# Design review: a minibinder for a RelE family toxin

The binder covers a stretch of β-strands, the neighboring loops and part of a helix on a type II toxin-antitoxin system RelE family toxin from Candidatus Nanohaloarchaeota archaeon SVXNc. This surface mixes aromatic, aliphatic and charged side chains, and the 67-residue binder meets it with its first and third helices. All structures and binding effects here are computed predictions rather than laboratory measurements.

Target: MEIVVEPGAKQDLKEIEGPVRQTIGKAIENLAEDPLPENSYVIYLPDNTEIQVLKLQEEDRNSKLNHRVTYDIVENDHVRVYGVFSRQSGYQNIKQNTAKRVE

Starting design: QSEAERARRGFRSFLRLLRERGPRASLPELELAARAVEAFLRGDYEAFRDLYQRYQEEYILAEDEQQ

Structure prediction before any mutation:
Amino acid sequence: MEIVVEPGAKQDLKEIEGPVRQTIGKAIENLAEDPLPENSYVIYLPDNTEIQVLKLQEEDRNSKLNHRVTYDIVENDHVRVYGVFSRQSGYQNIKQNTAKRVE
Amino acid sequence: QSEAERARRGFRSFLRLLRERGPRASLPELELAARAVEAFLRGDYEAFRDLYQRYQEEYILAEDEQQ
């Protein structure tokens, strides 16, 4: 399955430090083979659109990895990545920014 | 994808969230979760999505922010 990274998600990735960005990028690439991994879950946008969230977090509290990747699975064709957010930005920010990009 | 197919995907995600909460779940939390499960089982997927969202915001995402 192919991965399509939306422009907003590409910009999000550019703002993340190189080592963390590389880890997130690999996790996104792995969605091609496993689009619903154990560390993913569903959220619903205000219009009830279903969106997948990939939870990327390390147990070590000193780790800089605490991010959420918002994406959808478009039938059996491709994974579309809408955004990459720090969890510190808050759930409502993640939800609202993803909703703008689903258009 | 059909509405039922997407609802089943959401339901599997919901059950996973419930399992992860397990022993920490409060009575009000379990009552809300039961309502969500009942909505899904009767095919009221709009109600299920609304209850899922409310459950997640009240019990999952708030706690996740503290960690």
């Amino acid at each position: 399955m192919e991965i399509v990274v939306e422009p907003g998600a590409k910009q999000d990735l550019k703002e993340i430090e190189g080592p963390v960005r590389q880890t997130i990028g690999k996790a996104i690439e792995n969605l091609a083979e496993d689009p619903l991994p154990e560390n993913s879950y569903v959220i619903y946008l205000p219009d009830n659109t279903e969106i997948q969230v990939l939870k990327l977090q390390e147990e070590d509290r000193n780790s800089k990895l605490n991010h959420r990747v918002t994406y959808d699975i478009v039938e059996n064709d491709h994974v579309r990545v809408y955004g990459v957010f720090s969890r510190q930005s808050g759930y409502q920010n993640i939800k609202q920014n993803t909703a703008k990009r689903v258009e | 994808q059909s509405e039922a197919e997407r609802a089943r995907r959401g339901f599997r995600s919901f059950l996973r969230l419930l399992r992860e909460r397990g022993p920490r779940a409060s009575l009000p939390e379990l009552e809300l979760a039961a309502r969500a499960v009942e909505a899904f089982l009767r095919g009221d997927y709009e109600a299920f999505r609304d209850l899922y969202q409310r459950y997640q915001e009240e019990y999952i995402l708030a706690e996740d922010e503290q960690q």

Each candidate is built on and compared with the baseline, the best design so far. Residues belong to the binder unless marked as the target's.

## 1. S13R and L61R

S13, in helix 1, rests against target V42 and hydrogen-bonds to its backbone; L61, in helix 3, lies against target Y91. In this variant, the predicted interaction is greatly weakened. The model cannot place the binder reliably. Arginine may be too bulky for the serine's site, but neither edit is tested alone.

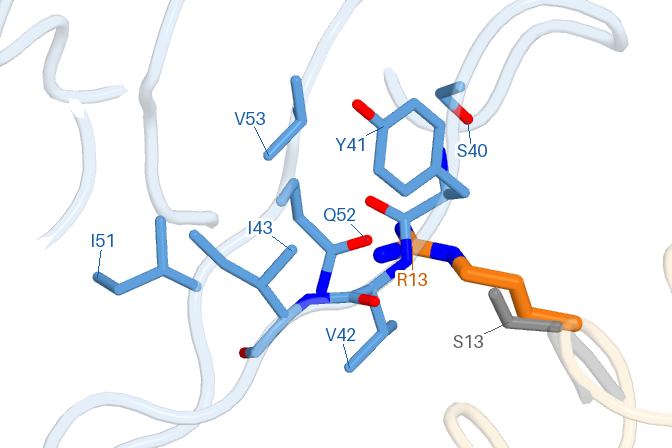
S13R overlaid on the baseline pose near target Y41, V42 and I43, with the old side chain gray, the new one orange and target residues blue. In every panel, a dashed line is a polar contact in that particular model; the text goes by what most predictions agree on, which may be fewer bonds.

## 2. E46R and Y52F

In helix 3, E46 only grazes target N48, while Y52 lies against target V42 and Y44 and hydrogen-bonds to the V42 backbone. Predicted affinity falls below the baseline. R46 remains marginal, and F52 keeps the ring contacts without the hydrogen bond, making the missing hydroxyl the likelier cause.

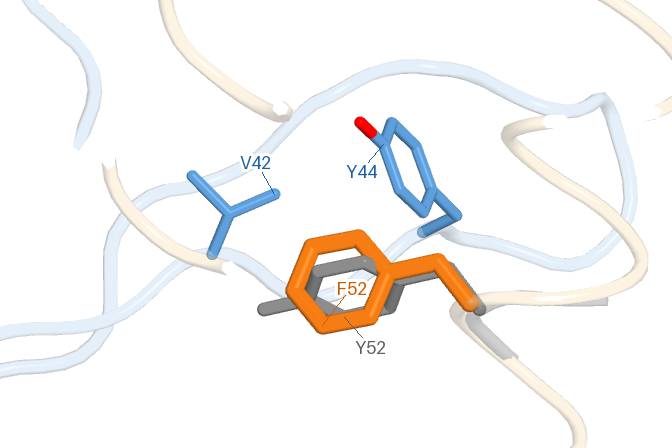
Y52F with target V42 and Y44.

## 3. Y52M and Q53I

Y52 bonds to the target's V42 backbone, and its neighbor Q53 touches target Y44 and hydrogen-bonds to target K95. According to the model, the pair decreases binding. No dependable pose emerges. Both replacements remove hydrogen-bonding groups, so either could be responsible.

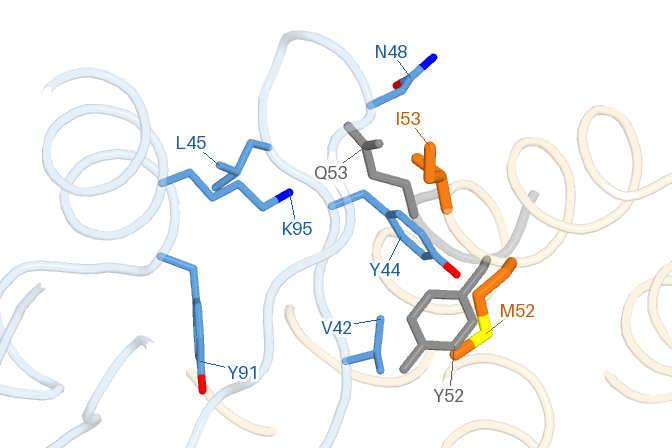
Y52M and Q53I near target V42, Y44, N48 and K95.

## 4. Q53K and Q66R

Q53 sits between target Y44 and K95; Q66, at the end of helix 3, has no lasting contact. Given these edits, the candidate is expected to surpass the baseline. K53 still lies along target Y44 but hydrogen-bonds to target N48, while R66 merely brushes target R87. Lysine may offer a useful hydrocarbon stem and polar tip, though its contribution is not isolated. Both edits carry forward.

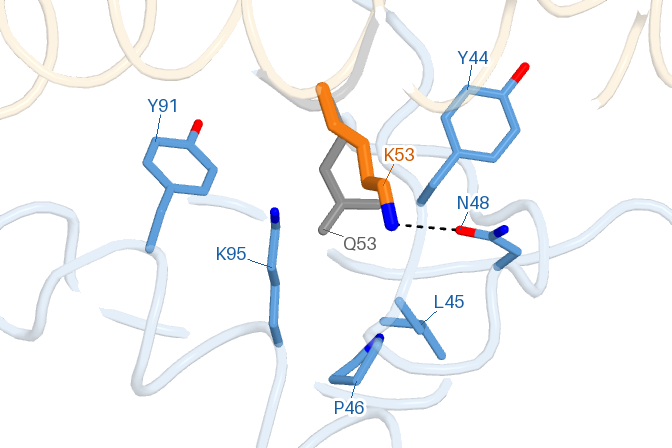
Q53K near target Y44, N48 and K95.

## 5. Y52F

This edit alone removes the hydroxyl that bonds to the target's V42 backbone. The modelled interaction is much weaker. F52 still touches target V42 and Y44, and new contacts from Q56 to target I43 and E65 to target G90 do not compensate. The hydroxyl probably matters because it satisfies a backbone group on the target's strand.

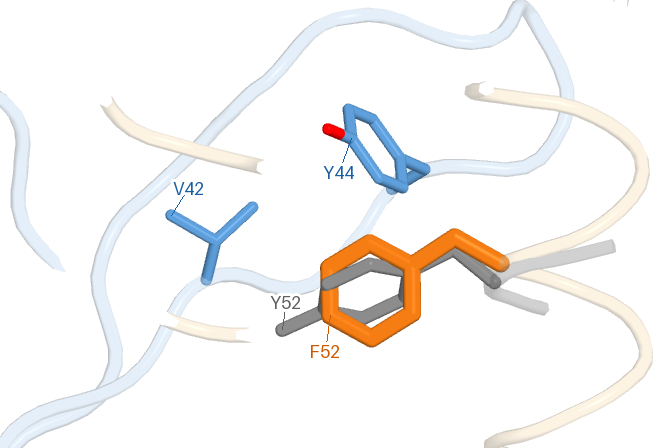
Y52F beside target V42 and Y44.

## 6. R6K and K53L

R6, in helix 1, forms salt bridges with target E50 and D72; K53 contacts target Y44 and N48. Predicted affinity drops sharply, and the binder's placement becomes uncertain. Lysine may not span both acids as arginine does, and leucine cannot hydrogen-bond to target N48, but the effects are not separable.

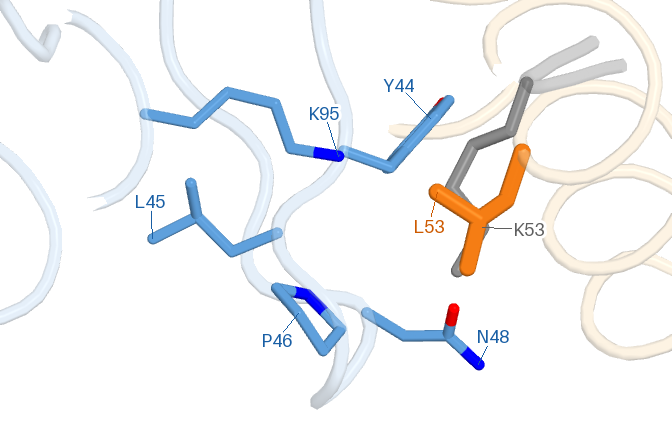
K53L near target Y44 and N48.

## 7. R9K and E65L

R9, in helix 1, lies against target L36 and I73 and pairs with target D72. E65, late in helix 3, touches target Y91 and makes a backbone hydrogen bond with target R87. According to the model, these edits greatly decrease binding. Without a trustworthy pose, there are no contacts to show which is responsible.

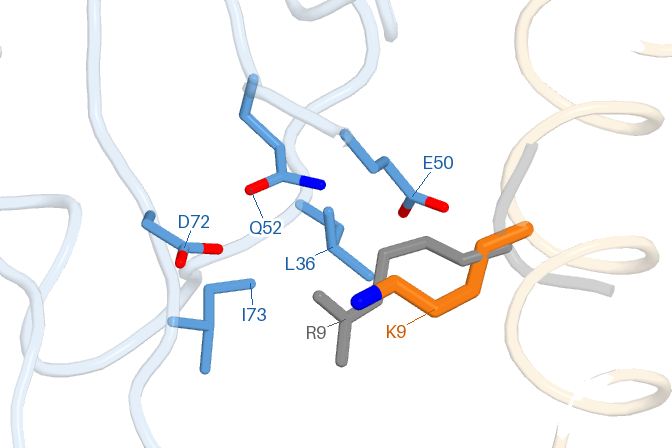
R9K near target L36, D72 and I73.

## 8. L61E and E63D

In helix 3, L61 rests on target Y91, and E63 skims target R87. This candidate is expected to bind better than the baseline. E61 keeps the Y91 contact and adds a salt bridge to target K95, while D63 makes no stable contact. R16 gains target Y41, although R9 and D64 lose their bridges to target D72 and K55, respectively. The new charge pair plausibly helps, but the edits are only tested together. Both carry forward.

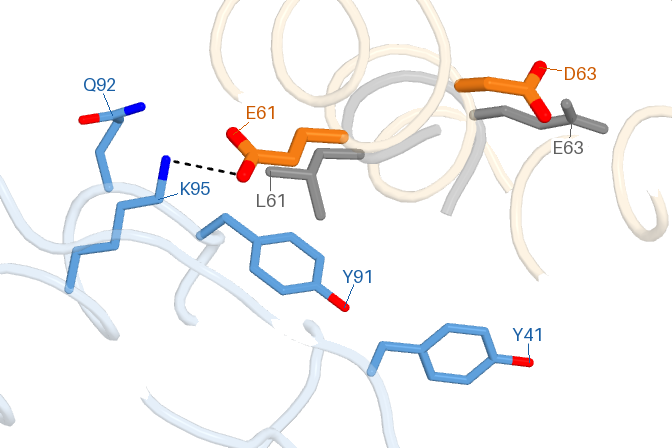
L61E and E63D, with target Y91 and K95 among the residues drawn.

## 9. R16V

R16, in helix 1, lies along target E38 and Y41 and hydrogen-bonds to the target's S40 backbone. In the R16V variant, the predicted interaction is far weaker. Valine hardly reaches target E38 or S40; R12 picks up backbone bonds to target L36 and P37, but R6 loses target D72 and R9 loses target I73. The site seems to need a long hydrogen-bond donor.

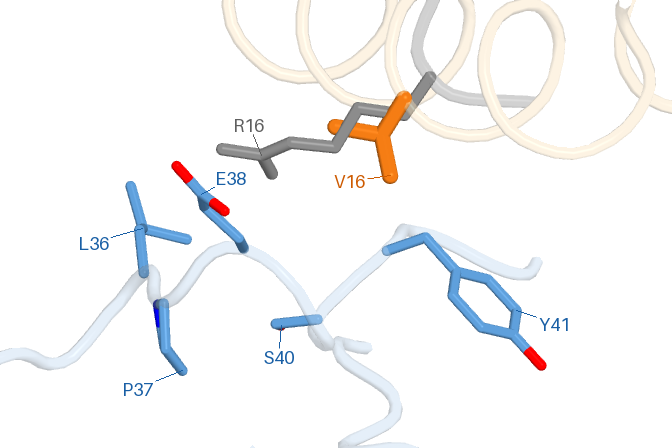
R16V near target E38, S40 and Y41.

## 10. E57A

E57, in helix 3, forms a salt bridge with target K95. Predicted affinity stays about level with the baseline. Alanine has no persistent contact, and the R19 bridge to target E38 and Q56 bond to target V42 also lapse. E57 may be dispensable because E61 also pairs with target K95. The edit is not adopted.

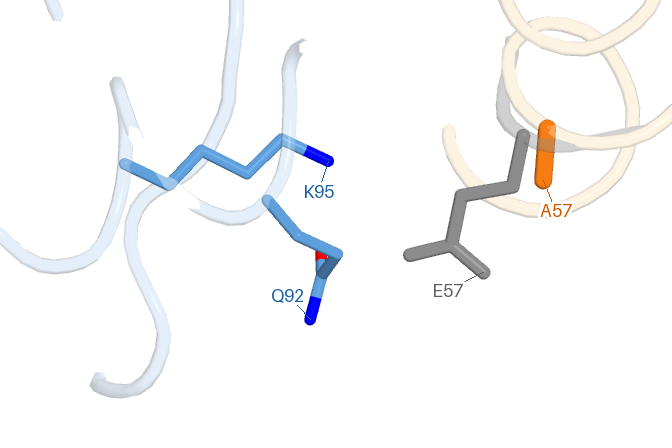
E57A with target Q92 and K95.

## 11. R19M and R49M

R19, in helix 1, pairs with target E38; R49, in helix 3, lies against target Y44. According to the model, binding decreases steeply. M19 disengages, while M49 touches target Y44 and N48. R6 loses both acid partners, and R9 takes up target E50. Removing positive charge near an acidic surface may explain the loss, though neither edit is isolated.

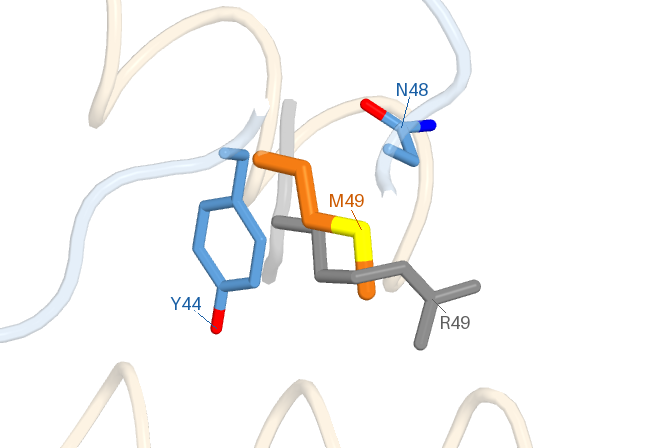
R49M with target Y44 and N48.

## 12. R9K

In this baseline, R9 rests against target L36 and I73. Given R9K alone, the candidate is expected to fall far short. Lysine keeps target L36 but trades I73 for a salt bridge with target E50, and R6 loses target D72. Charge alone is apparently insufficient: arginine's reach and flat tip may hold this patch in register. This edit could also account for candidate 7.

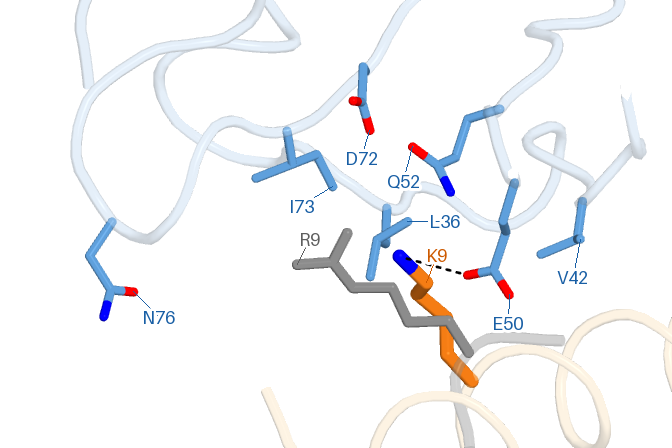
R9K near target L36, E50, D72 and I73.

## 13. E65K

E65 now touches target G90 and hydrogen-bonds to the target's Y91 backbone. The modelled interaction is roughly preserved. K65 keeps no regular contact, suggesting that these peripheral interactions contribute little. The baseline retains E65.

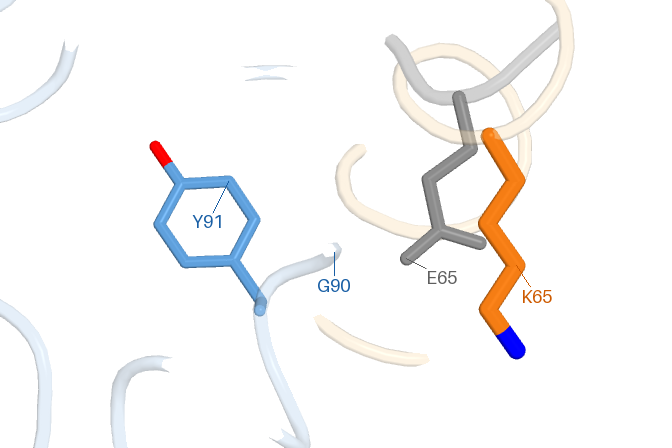
E65K with target G90 and Y91.

## 14. R6H and E20Q

In helix 1, R6 bridges target E50 and D72, and E20 pairs with target K55. Predicted affinity declines. H6 hydrogen-bonds to target E50 but misses D72, Q20 bonds to the target's E38 backbone, and R16 loses target Y41. Exchanging salt bridges for neutral hydrogen bonds is a likely cost, though each edit's share is unknown.

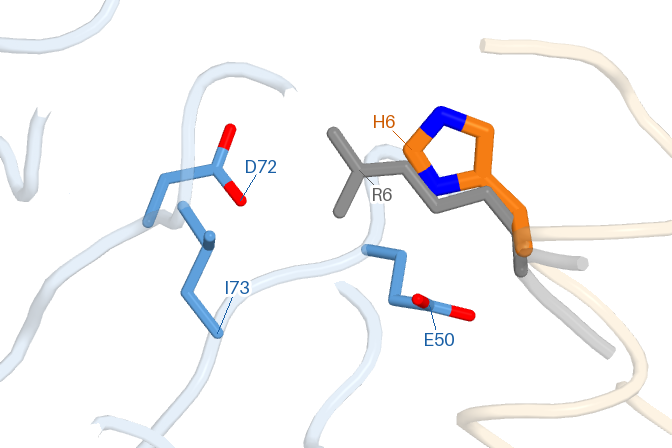
R6H near target E50, D72 and I73.

## 15. Y52M and E61I

Y52 holds the target's V42 backbone, while E61 engages target Y91 and K95. According to the model, this pair greatly decreases binding. The complex has no well-defined arrangement. Methionine, like phenylalanine, lacks the hydroxyl, and isoleucine cannot pair with a lysine; either loss may contribute.

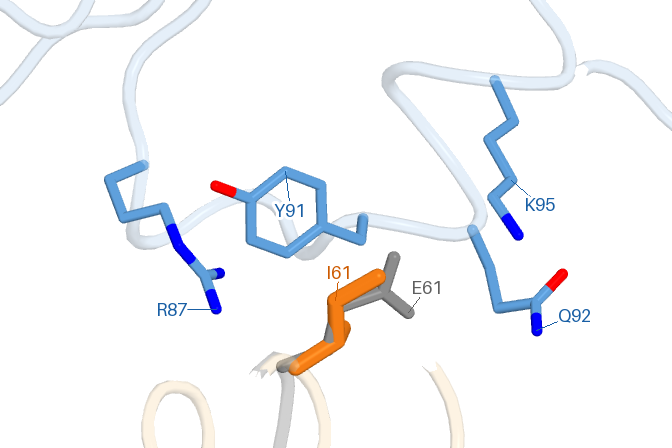
E61I near target R87, Y91 and K95.

## 16. G10A

G10, in helix 1, makes only glancing contact with target V42, Y44 and E50. Given G10A, the candidate is expected to outperform the baseline. The methyl group settles against target V42, R9 regains target D72, and R49 reaches target N48. Alanine probably fills a small gap and may also steady the helix. The edit carries forward.

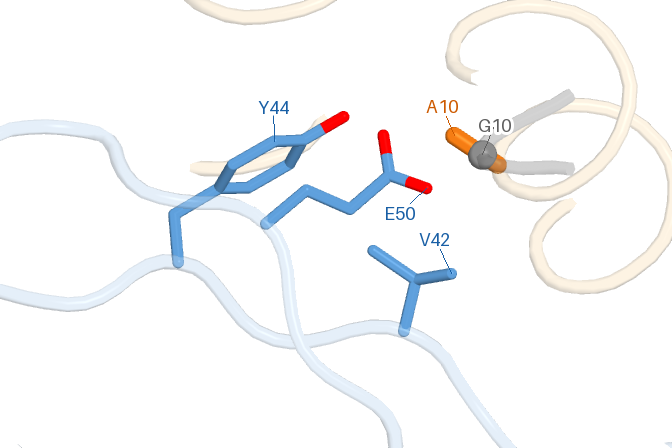
G10A with target V42, Y44 and E50.

## 17. R9Y

R9 contacts target L36 and I73 and pairs with target D72. In the R9Y variant, the predicted interaction is weakened. Tyrosine keeps only target L36, and R6 loses its bridge to target E50, although R16 gains one to target E38. Neither a ring nor lysine's charge seems to reproduce arginine's fit.

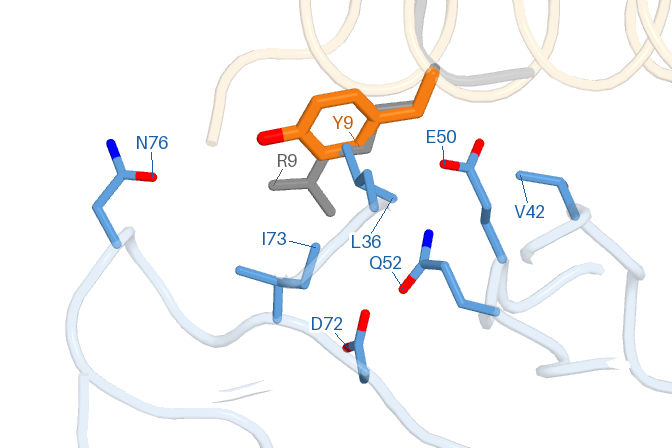
R9Y near target L36, D72 and I73.

## 18. R49H

R49 lies along target Y44 and N48. Predicted affinity falls far below the baseline. Histidine stays against target Y44 and hydrogen-bonds to it and to target E50, but R6 and R9 both lose target D72, and R16 loses target Y41. The shorter, mostly neutral side chain may shift the binder at helix 1's expense.

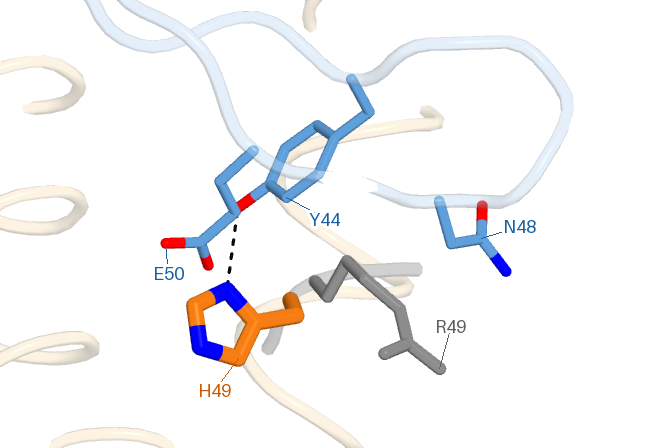
R49H with target Y44, N48 and E50.

## The best design and what the target favors

Candidate 16 is the best overall, carrying G10A, Q53K, L61E, E63D and Q66R. Its interface is modelled with confidence, and it is predicted to bind far better than the starting design.

Final design: QSEAERARRAFRSFLRLLRERGPRASLPELELAARAVEAFLRGDYEAFRDLYKRYQEEYIEADDERQ

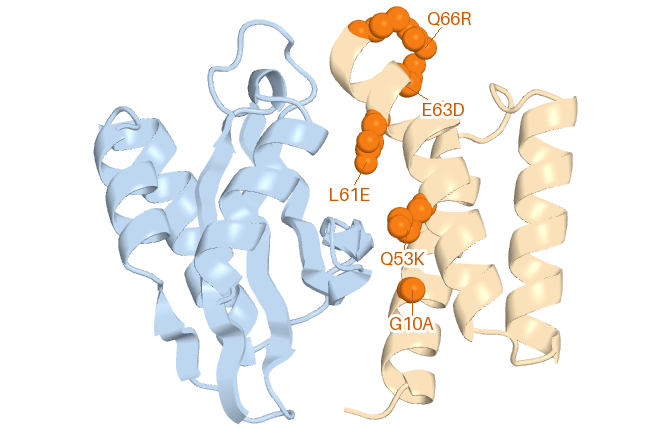
The final complex, with the target pale blue, the binder pale orange and side chains that differ from the start as orange spheres.

At the center, the predictions favor hydrogen bonds to the target's V42 backbone from S13, Y52 and Q56, with alanine at 10 against the V42 side chain. The Y52 hydroxyl has the clearest support.

Around this core, they favor arginine at 9 against target L36, I73 and D72, at 16 along target E38 to Y41, and at 49 beside target Y44. Paired edits give more tentative support to R6 at target E50 and D72, K53 at target Y44 and N48, and E61 at target Y91 and K95. D64 pairs with target R68 and R87 but is untested, while positions 57 and 65 tolerate the single edits tried.

The predictions argue against removing the Y52 hydroxyl, replacing the interface arginines even with lysine and, less certainly, crowding position 13. A new local contact is no assurance of a gain when helix 1 loses its hold on the target's acidic patch.